Nanobody substitutions against acyl carrier protein AcpXL

The target was acyl carrier protein AcpXL from Brucella suis biovar 1.

Target sequence: MSSTFDKVADIIAETSEIDRDTITPESHTIDDLGIDSLDFLDIVFAIDKAFGIKIPLEQWTQEVNEGKVPTEEYFVLKNLCAKIDELVAAKKG

Starting nanobody sequence: QLQLVESGGGLVQAGGSMRLSCAASRNYILLSMGWHRQAPGKQRELVAKIFFGKIDYADSVKGRFTISRDNTKNTVYLQMNSLKVEDTAVYYCAAIDLAERKRYWGQGTQVTVSS

Predicted complex (target, then binder):
Amino acid sequence: MSSTFDKVADIIAETSEIDRDTITPESHTIDDLGIDSLDFLDIVFAIDKAFGIKIPLEQWTQEVNEGKVPTEEYFVLKNLCAKIDELVAAKKG
Amino acid sequence: QLQLVESGGGLVQAGGSMRLSCAASRNYILLSMGWHRQAPGKQRELVAKIFFGKIDYADSVKGRFTISRDNTKNTVYLQMNSLKVEDTAVYYCAAIDLAERKRYWGQGTQVTVSS
């Protein structure tokens, strides 16, 4: 049974041309992995589907664009995975 | 409907400078903004883009062009210095609208660099 991180890393590697071996919990999806913006949207959609959730990307983007939250809080993989786990738990409740 | 309005194009001598602007209509939440160009007989190519503060440039323009973004105005700028005849093209603003999750293009602005 795969961890949340492993599932997300597999999605990233499958959707982009990023080597799975370079993806770590500390990776920033944009700054470190260099994911293209359209691939980024495809990855978010694939995550939603794989976990049965809805990532509130409009809200996160707004908060980042307004300077209220650094991108690290949403888009470093360990933090993203924690958010995914929270969303999954909330849906099961 | 997101609309992107470019301005600032025109004719300039080689070695000169020009600044392009592109404003998005209304209060859209834009994931990224950037510039592409298409020279006659060539395919459209990326010039520069900003995605959550990450900036990428085509190798051909590094050190000469600077992209910047004003998130409060949904506006992106391209400062073009040390212009070459090879920079002659129609320049297109591009943005990804998060609400509709698609890429939008401006109508383009002609930049002509004369020798």
């Amino acid at each position: 049974m795969s961890s949340t991180f492993d599932k997300v890393a597999d999605i990233i590697a499958e959707t982009s041309e990023i080597d799975r071996d370079t993806i770590t919990p500390e990776s920033h999806t944009i700054d470190d992995l260099g994911i293209d913006s359209l691939d980024f949207l495809d990855i978010v959609f694939a995550i939603d589907k794989a976990f049965g959730i809805k990532i509130p990307l409009e809200q996160w983007t707004q908060e980042v664009n307004e300077g209220k939250v650094p991108t690290e809080e949403y888009f470093v993989l360990k933090n993203l995975c924690a958010k995914i786990d929270e969303l999954v738990a909330a849906k099961k409740g | 409907q997101l609309q992107l309005v470019e301005s600032g194009g025109g004719l300039v001598q080689a070695g000169g400078s020009m600044r392009l602007s592109c404003a998005a209509s209304r209060n859209y939440i834009l994931l990224s903004m950037g510039w592409h160009r298409q020279a006659p007989g060539k395919q459209r190519e990326l010039v520069a883009k900003i995605f959550f503060g990450k900036i990428d440039y085509a190798d051909s323009v590094k050190g000469r062009f600077t992209i910047s973004r004003d998130n409060t105005k949904n506006t992106v700028y391209l400062q073009m210095n040390s212009l070459k005849v090879e920079d002659t093209a129609v320049y297109y603003c591009a943005a990804i609208d998060l609400a509709e999750r698609k890429r939008y293009w401006g109508q383009g602005t002609q930049v002509t660099v004369s020798s």

All structures and binding effects described here were computed predictions, not laboratory measurements.

1. The first round tried S32E+F52L+G53R. In the binder, Ser32 of CDR1 had hydrogen-bonded to target Ser37, Phe52 of CDR2 had rested against target Ile30, Thr61, Val64, Thr71 and Phe75, and its neighbour Gly53 had lacked a steady partner. This variant was predicted to bind more tightly than the starting design and became the incumbent. The glutamate kept the hydrogen bond and also packed against target Ser37, the leucine held the same patch except Thr71, and the arginine reached target Val64. The added packing may have helped, though no substitution could be credited separately.

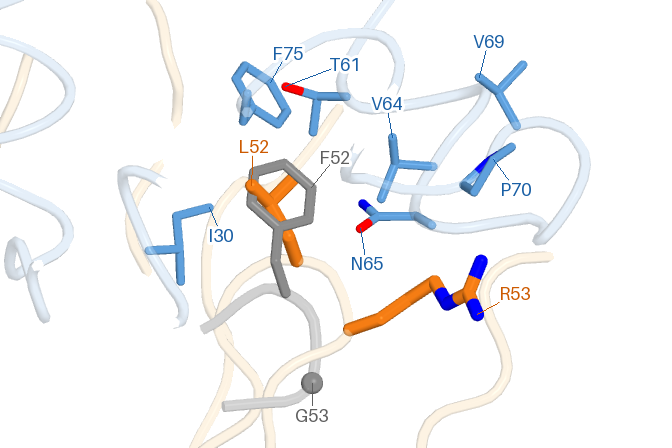
F52L and G53R near target Ile30, Thr61, Val64 and Phe75, with old side chains gray, new ones orange and target residues blue. These views use one predicted model apiece and draw its polar contacts as dashes; a bond that most other predictions lack is treated as absent in the text.

2. I29V+L98V shortened a CDR1 residue lying against target Glu58, Thr61 and Gln62, and a CDR3 residue touching target Leu57 and Glu58. With both present, predicted binding appeared greatly diminished, and the incumbent stayed. The binder shifted, bringing its Val29 to target Thr61, Val64 and Asn65 and its Val98 to target Ser37 and Leu41. Binder Leu31 lost target Ser37, Phe40 and Leu41, suggesting that the shorter side chains could not hold this design in place.

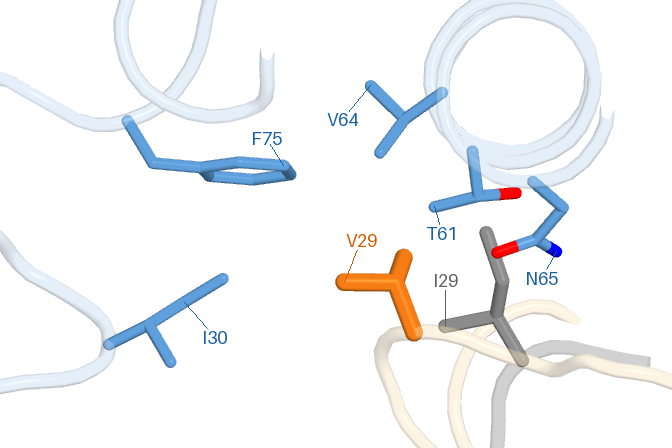
I29V near target Thr61, Val64 and Asn65, with the old binder laid onto the new pose.

3. I29N+L31Y+R101N changed binder Ile29 again, along with the CDR1 leucine on target Ser37, Phe40 and Leu41, and a CDR3 arginine that touched target Leu41 and Phe45 and formed a salt bridge with Asp42. The computed verdict was sharply reduced binding, and the variant was dropped. It could not be placed reliably on the target. Lost nonpolar packing, a lost charge pair or crowding by tyrosine could each have contributed.

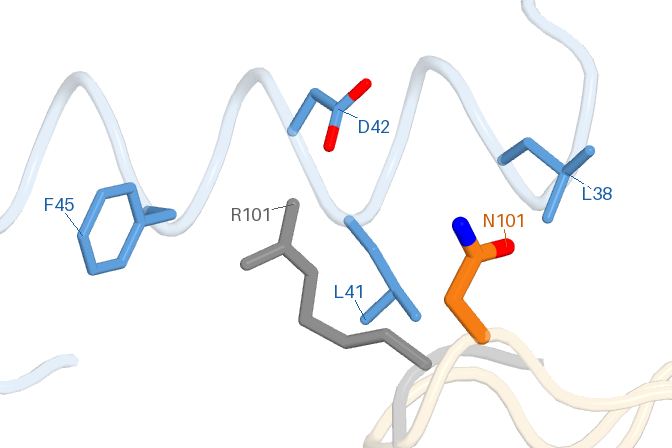
R101N beside target Leu38, Leu41, Asp42 and Phe45.

4. E32R+R101L replaced the glutamate bonded to target Ser37 and the arginine paired with target Asp42. The variant's modelled grip loosened severely, leaving the incumbent in place. No dependable arrangement emerged. Arginine may have been too long for the space beside target Ser37, while leucine could not have kept the salt bridge.

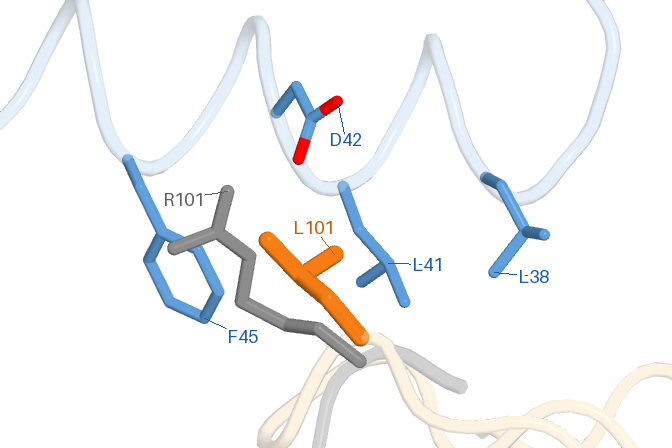
R101L near target Leu41, Asp42 and Phe45, with the variant laid onto the earlier pose.

5. F51V+I96V trimmed a CDR2 ring covering target Ile30, Asp36, Ser37 and Phe40, and a CDR3 side chain touching target Leu38. When the pair was applied, binding was expected to strengthen, and the variant became the incumbent. Binder Val51 kept only target Ile30, while binder Val96 met target Ser37 and Leu38. Binder Arg103 gained a salt bridge to target Asp36 and packing against Leu38. Removing bulk plausibly let CDR3 settle against this acidic stretch.

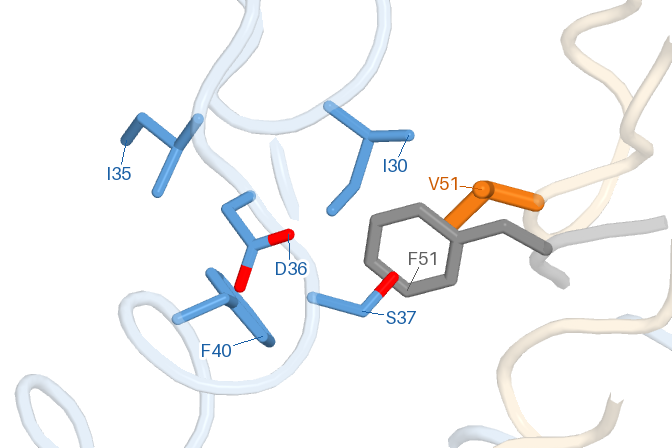
F51V beside target Ile30, Asp36, Ser37 and Phe40.

6. V96Y+R103V altered the valine on target Ser37 and Leu38 and the arginine paired with target Asp36. Predicted affinity was classed as heavily compromised, and neither substitution was kept. The binder's position became uncertain. Valine could not supply the salt bridge, and tyrosine may have overfilled a site that had accommodated small branched residues.

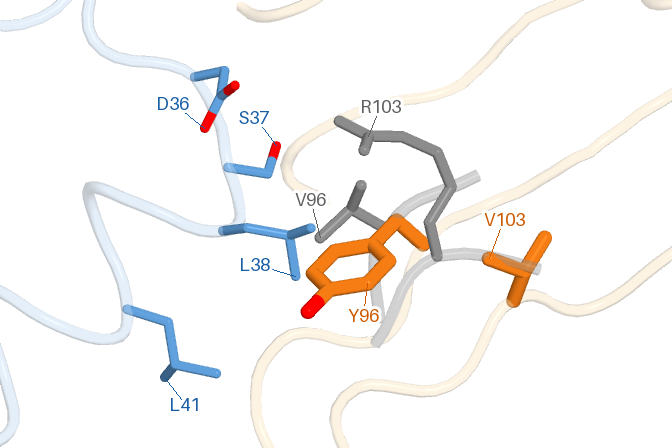
V96Y and R103V near target Asp36, Ser37, Leu38 and Leu41.

7. K54V+L98V+E100T changed a CDR2 lysine lying on target Ile30 and Asp31, the leucine now touching target Leu41, Leu57, Glu58 and Thr61, and a CDR3 glutamate with no lasting contact. Taken as a whole, the variant was predicted to bind far less tightly than the incumbent and was set aside. Without a trustworthy placement, the contacts offered no explanation.

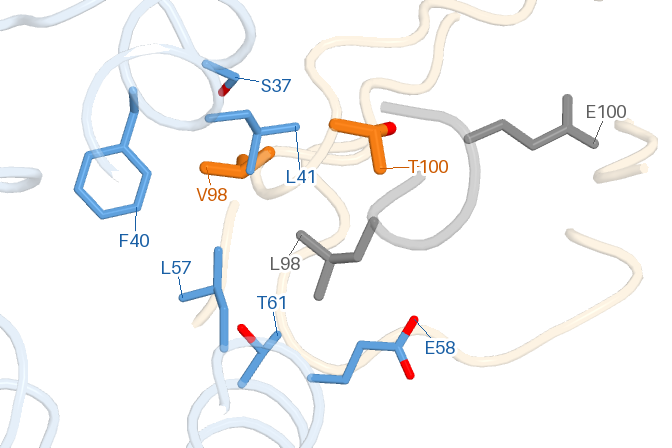
L98V and E100T near target Leu41, Leu57, Glu58 and Thr61, with the variant laid onto the earlier pose.

8. I29V+L98V was applied to the current incumbent, whose isoleucine touched target Glu58, Thr61 and Gln62 and whose leucine touched target Leu41, Leu57, Glu58 and Thr61. In the presence of this pair, predicted binding appeared enhanced, and both substitutions were carried forward. The valines kept all those partners except Leu41, so the contacts did not explain the gain. The same pair had displaced the binder in round 2, before F51V+I96V. Perhaps the salt bridge that accompanied those substitutions now steadied it.

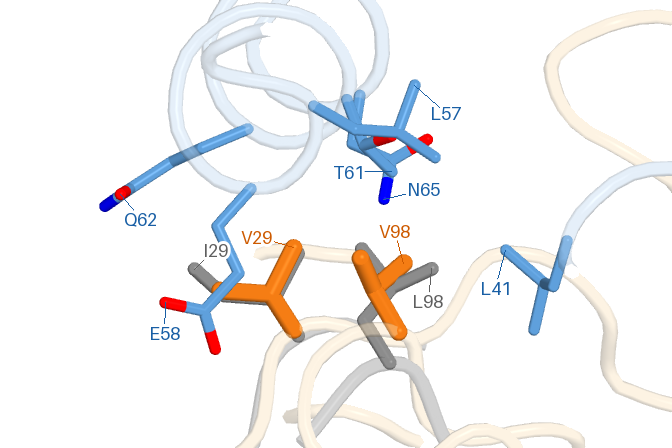
I29V and L98V beside target Leu57, Glu58, Thr61 and Gln62.

9. D97W+V98Y put aromatic rings into CDR3, where the aspartate had grazed target Leu41 and the valine had sat against target Leu57, Glu58 and Thr61. The predicted verdict was reduced binding, so the incumbent remained. Tryptophan still only brushed the target. Tyrosine hydrogen-bonded to target Glu58 but gave up Thr61, and binder Arg101 lost target Phe45. The new bond apparently did not repay the disturbed packing.

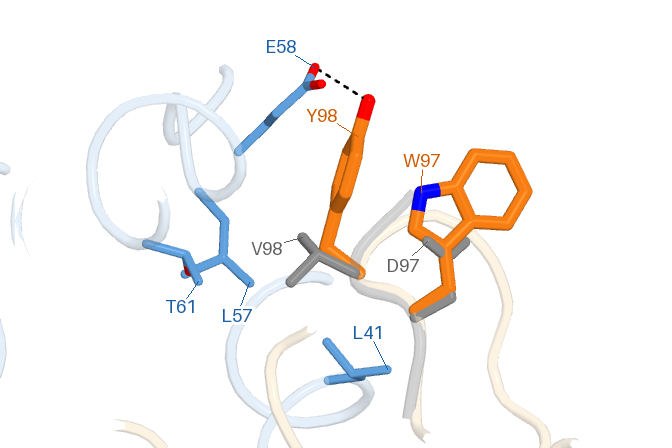
D97W and V98Y near target Leu41, Leu57, Glu58 and Thr61.

10. V29P+V98Y+R101I replaced both valines on the target helix bearing Glu58 and Thr61, plus the arginine on target Leu41 and Phe45. The computed grip loosened greatly, and the variant was discarded. Proline moved to target Asn65, tyrosine to target Ile30, Ser37, Phe40, Phe75 and the Ile35 backbone, and isoleucine to target Ser37 and Leu38. This exchange of partners suggested that the loops had slid into a poorer fit.

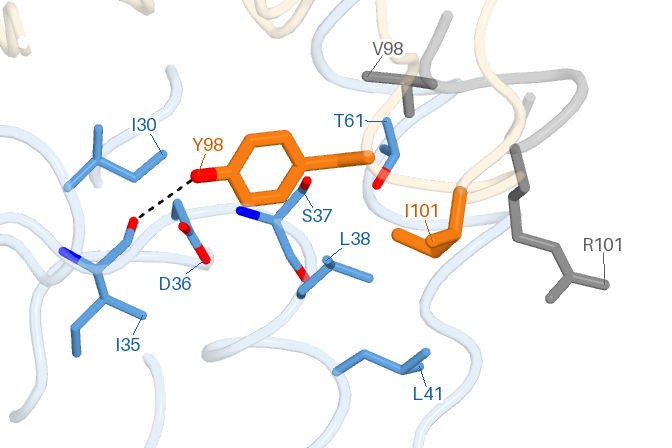
V98Y and R101I near target Ile30, Ile35, Ser37 and Leu38, with the old binder laid onto the new pose.

11. E32L+L52Y changed the glutamate bonded to target Ser37 and the leucine against target Ile30, Val64 and Phe75. With these applied, binding was expected to weaken drastically, and the incumbent stood. The complex was too uncertain to interpret. Leucine at binder position 32 could offer no side-chain hydrogen bond, and the tyrosine hydroxyl may have suited the nonpolar patch poorly.

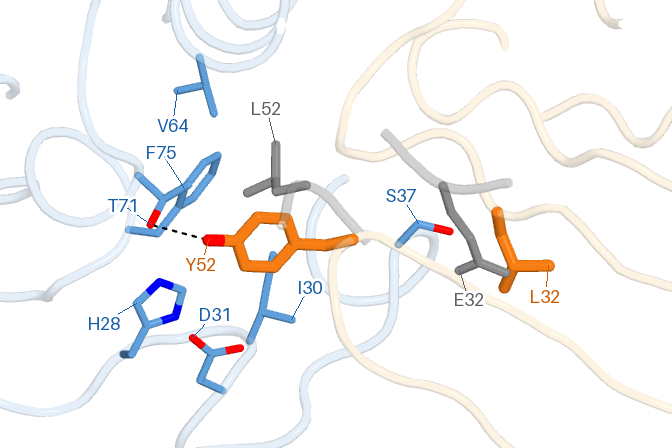
E32L and L52Y near target Ile30, Ser37, Val64 and Phe75.

12. E32D+V98K+R103L altered the partner of target Ser37, the valine on target Leu57, Glu58 and Thr61, and the arginine paired with target Asp36. Predicted affinity was classed as badly compromised, and nothing was retained. No clear binding position was found. Aspartate's shorter reach, a lysine charge beside nonpolar surface and the missing salt bridge were all possible causes.

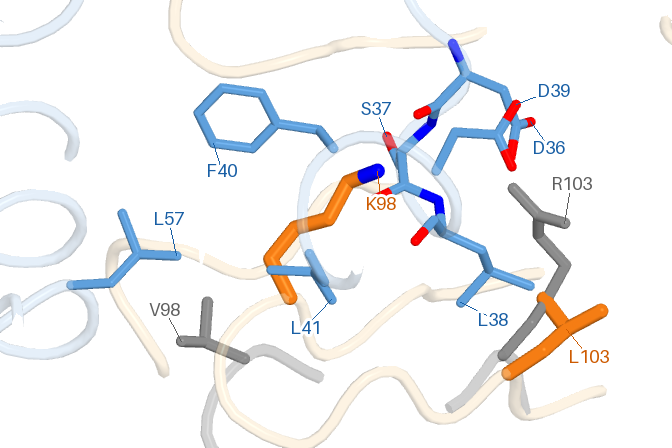
V98K and R103L near target Asp36, Leu38, Leu41 and Leu57, with the variant laid onto the earlier pose.

13. L31D+R101G replaced the leucine on target Ser37 and Leu41 and the arginine on target Leu41 and Phe45. This variant was predicted to bind much less tightly than the incumbent and was dropped. Its placement was unreliable, plausibly because neither a carboxylate nor glycine could cover the hydrophobic surface around target Leu41.

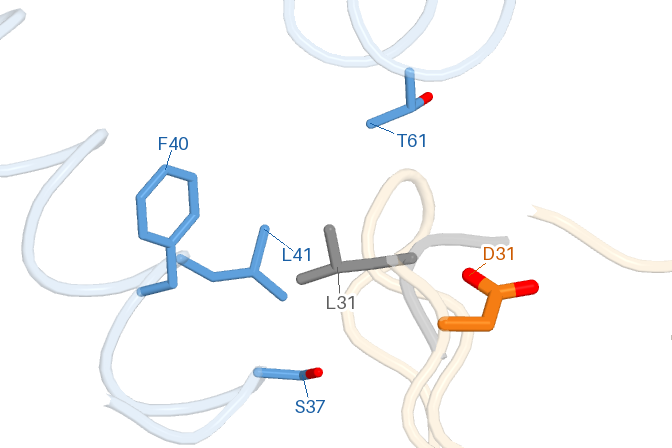
L31D beside target Ser37, Phe40, Leu41 and Thr61.

14. V98R+R101V swapped the CDR3 valine on target Leu57, Glu58 and Thr61 with the arginine on target Leu41 and Phe45. With the swap present, modelled binding appeared greatly diminished, and the incumbent held. No convincing complex formed. Since overall composition was unchanged, the location of each side chain seemed to matter beyond net charge.

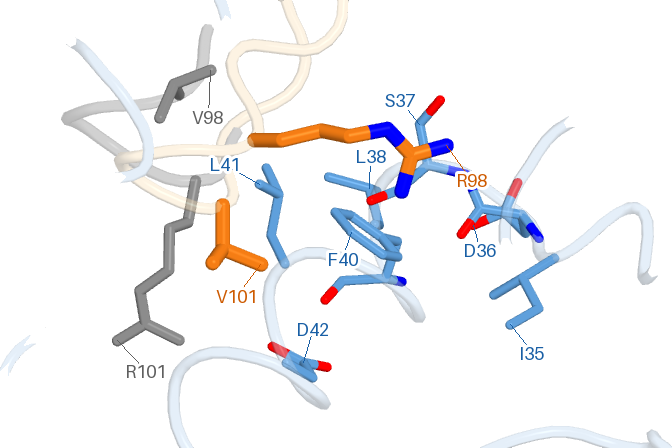
V98R and R101V near target Asp36, Ser37, Leu41 and Asp42, with the variant laid onto the earlier pose.

15. K54I+K102R changed the lysine against target Ile30 and Asp31 and a CDR3 lysine that skimmed target Leu38. The computed verdict was essentially unchanged binding, so the incumbent was kept. Both new residues retained the old contacts, while binder Arg53 traded target Thr71 for Asn65. Binder position 54 probably contributed more through its carbon chain than its charge.

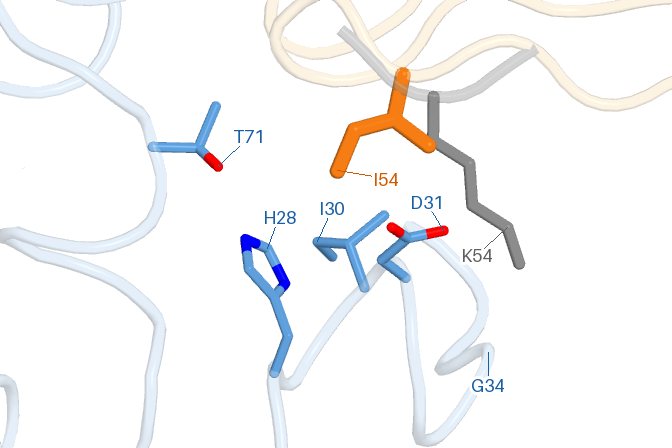
K54I beside target His28, Ile30 and Asp31.

16. R53H+K54Y+D97M replaced the arginine that bonded to the target Val64 backbone and touched Thr71, the lysine on target Ile30 and Asp31, and the aspartate grazing target Leu41. The predicted grip loosened, and the variant was not kept. Histidine preserved the backbone bond and met target Asn65, while methionine remained marginal. Tyrosine added packing against target His28 and Thr71 and hydrogen bonds to Thr71 and Glu72. These richer contacts did not account for the decline.

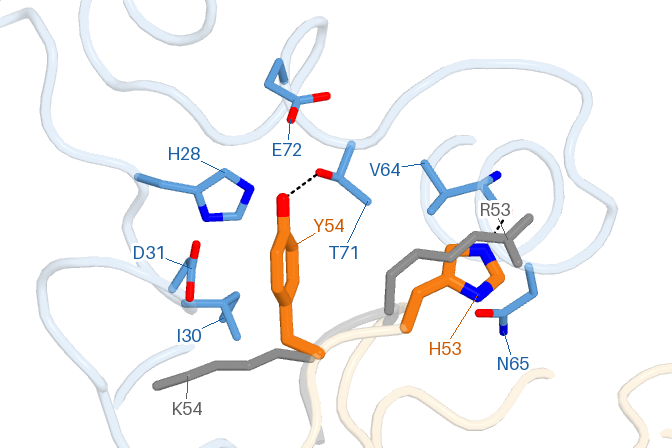
R53H and K54Y near target His28, Val64, Asn65, Thr71 and Glu72.

17. V51Y+R103E changed the valine on target Ile30 and the arginine on target Asp36 and Leu38. When both were applied, binding was expected to weaken sharply, and the incumbent stayed. The binder had no well-defined position. Glutamate probably repelled target Asp36, and tyrosine may have restored unhelpful bulk.

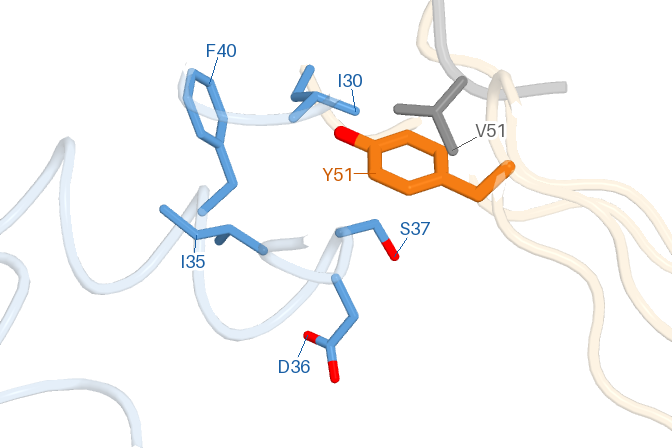
V51Y beside target Ile30, Asp36, Ser37 and Phe40.

The best design overall came from round 8 and carried I29V+S32E+F51V+F52L+G53R+I96V+L98V. It was predicted to bind far better than the start, with a confidently modelled interface.

Final sequence: QLQLVESGGGLVQAGGSMRLSCAASRNYVLLEMGWHRQAPGKQRELVAKIVLRKIDYADSVKGRFTISRDNTKNTVYLQMNSLKVEDTAVYYCAAVDVAERKRYWGQGTQVTVSS

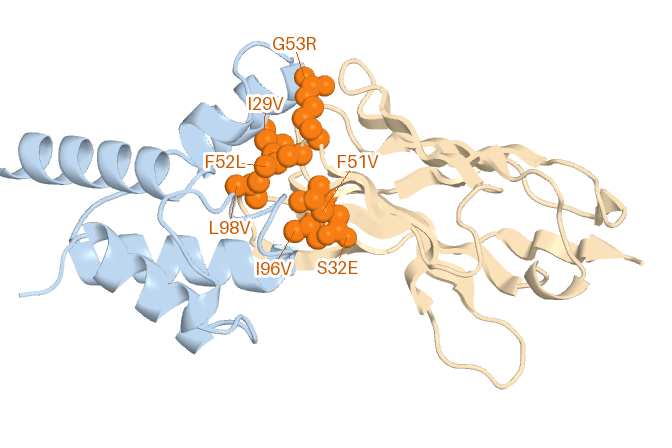
The whole final complex, with the target pale blue, the binder pale orange and side chains that differ from the start as orange spheres.

The predictions favored compact aliphatic side chains at the centre of the interface. With the nanobody numbered sequentially, that meant valines at 29 and 98 against target Glu58 and Thr61, leucine at 31 on target Leu41, valine at 51 on target Ile30, leucine at 52 on target Ile30, Val64 and Phe75, and valine at 96 by target Ser37.

Among polar residues, they favored binder Glu32 hydrogen-bonded to target Ser37, binder Arg103 paired with target Asp36, binder Arg101 lying across target Leu41 and Phe45, and binder Arg53 bonded to the target Val64 backbone. Binder position 54 accepted lysine or isoleucine.

They disfavored every variant that replaced binder Leu31, Glu32, Arg101 or Arg103, put aromatic rings at positions 96 to 98, or placed a positive charge at 98. Because substitutions always came in groups, each of these preferences remained an inference, and even the valines at 29 and 98 were favored only once those at 51 and 96 were present.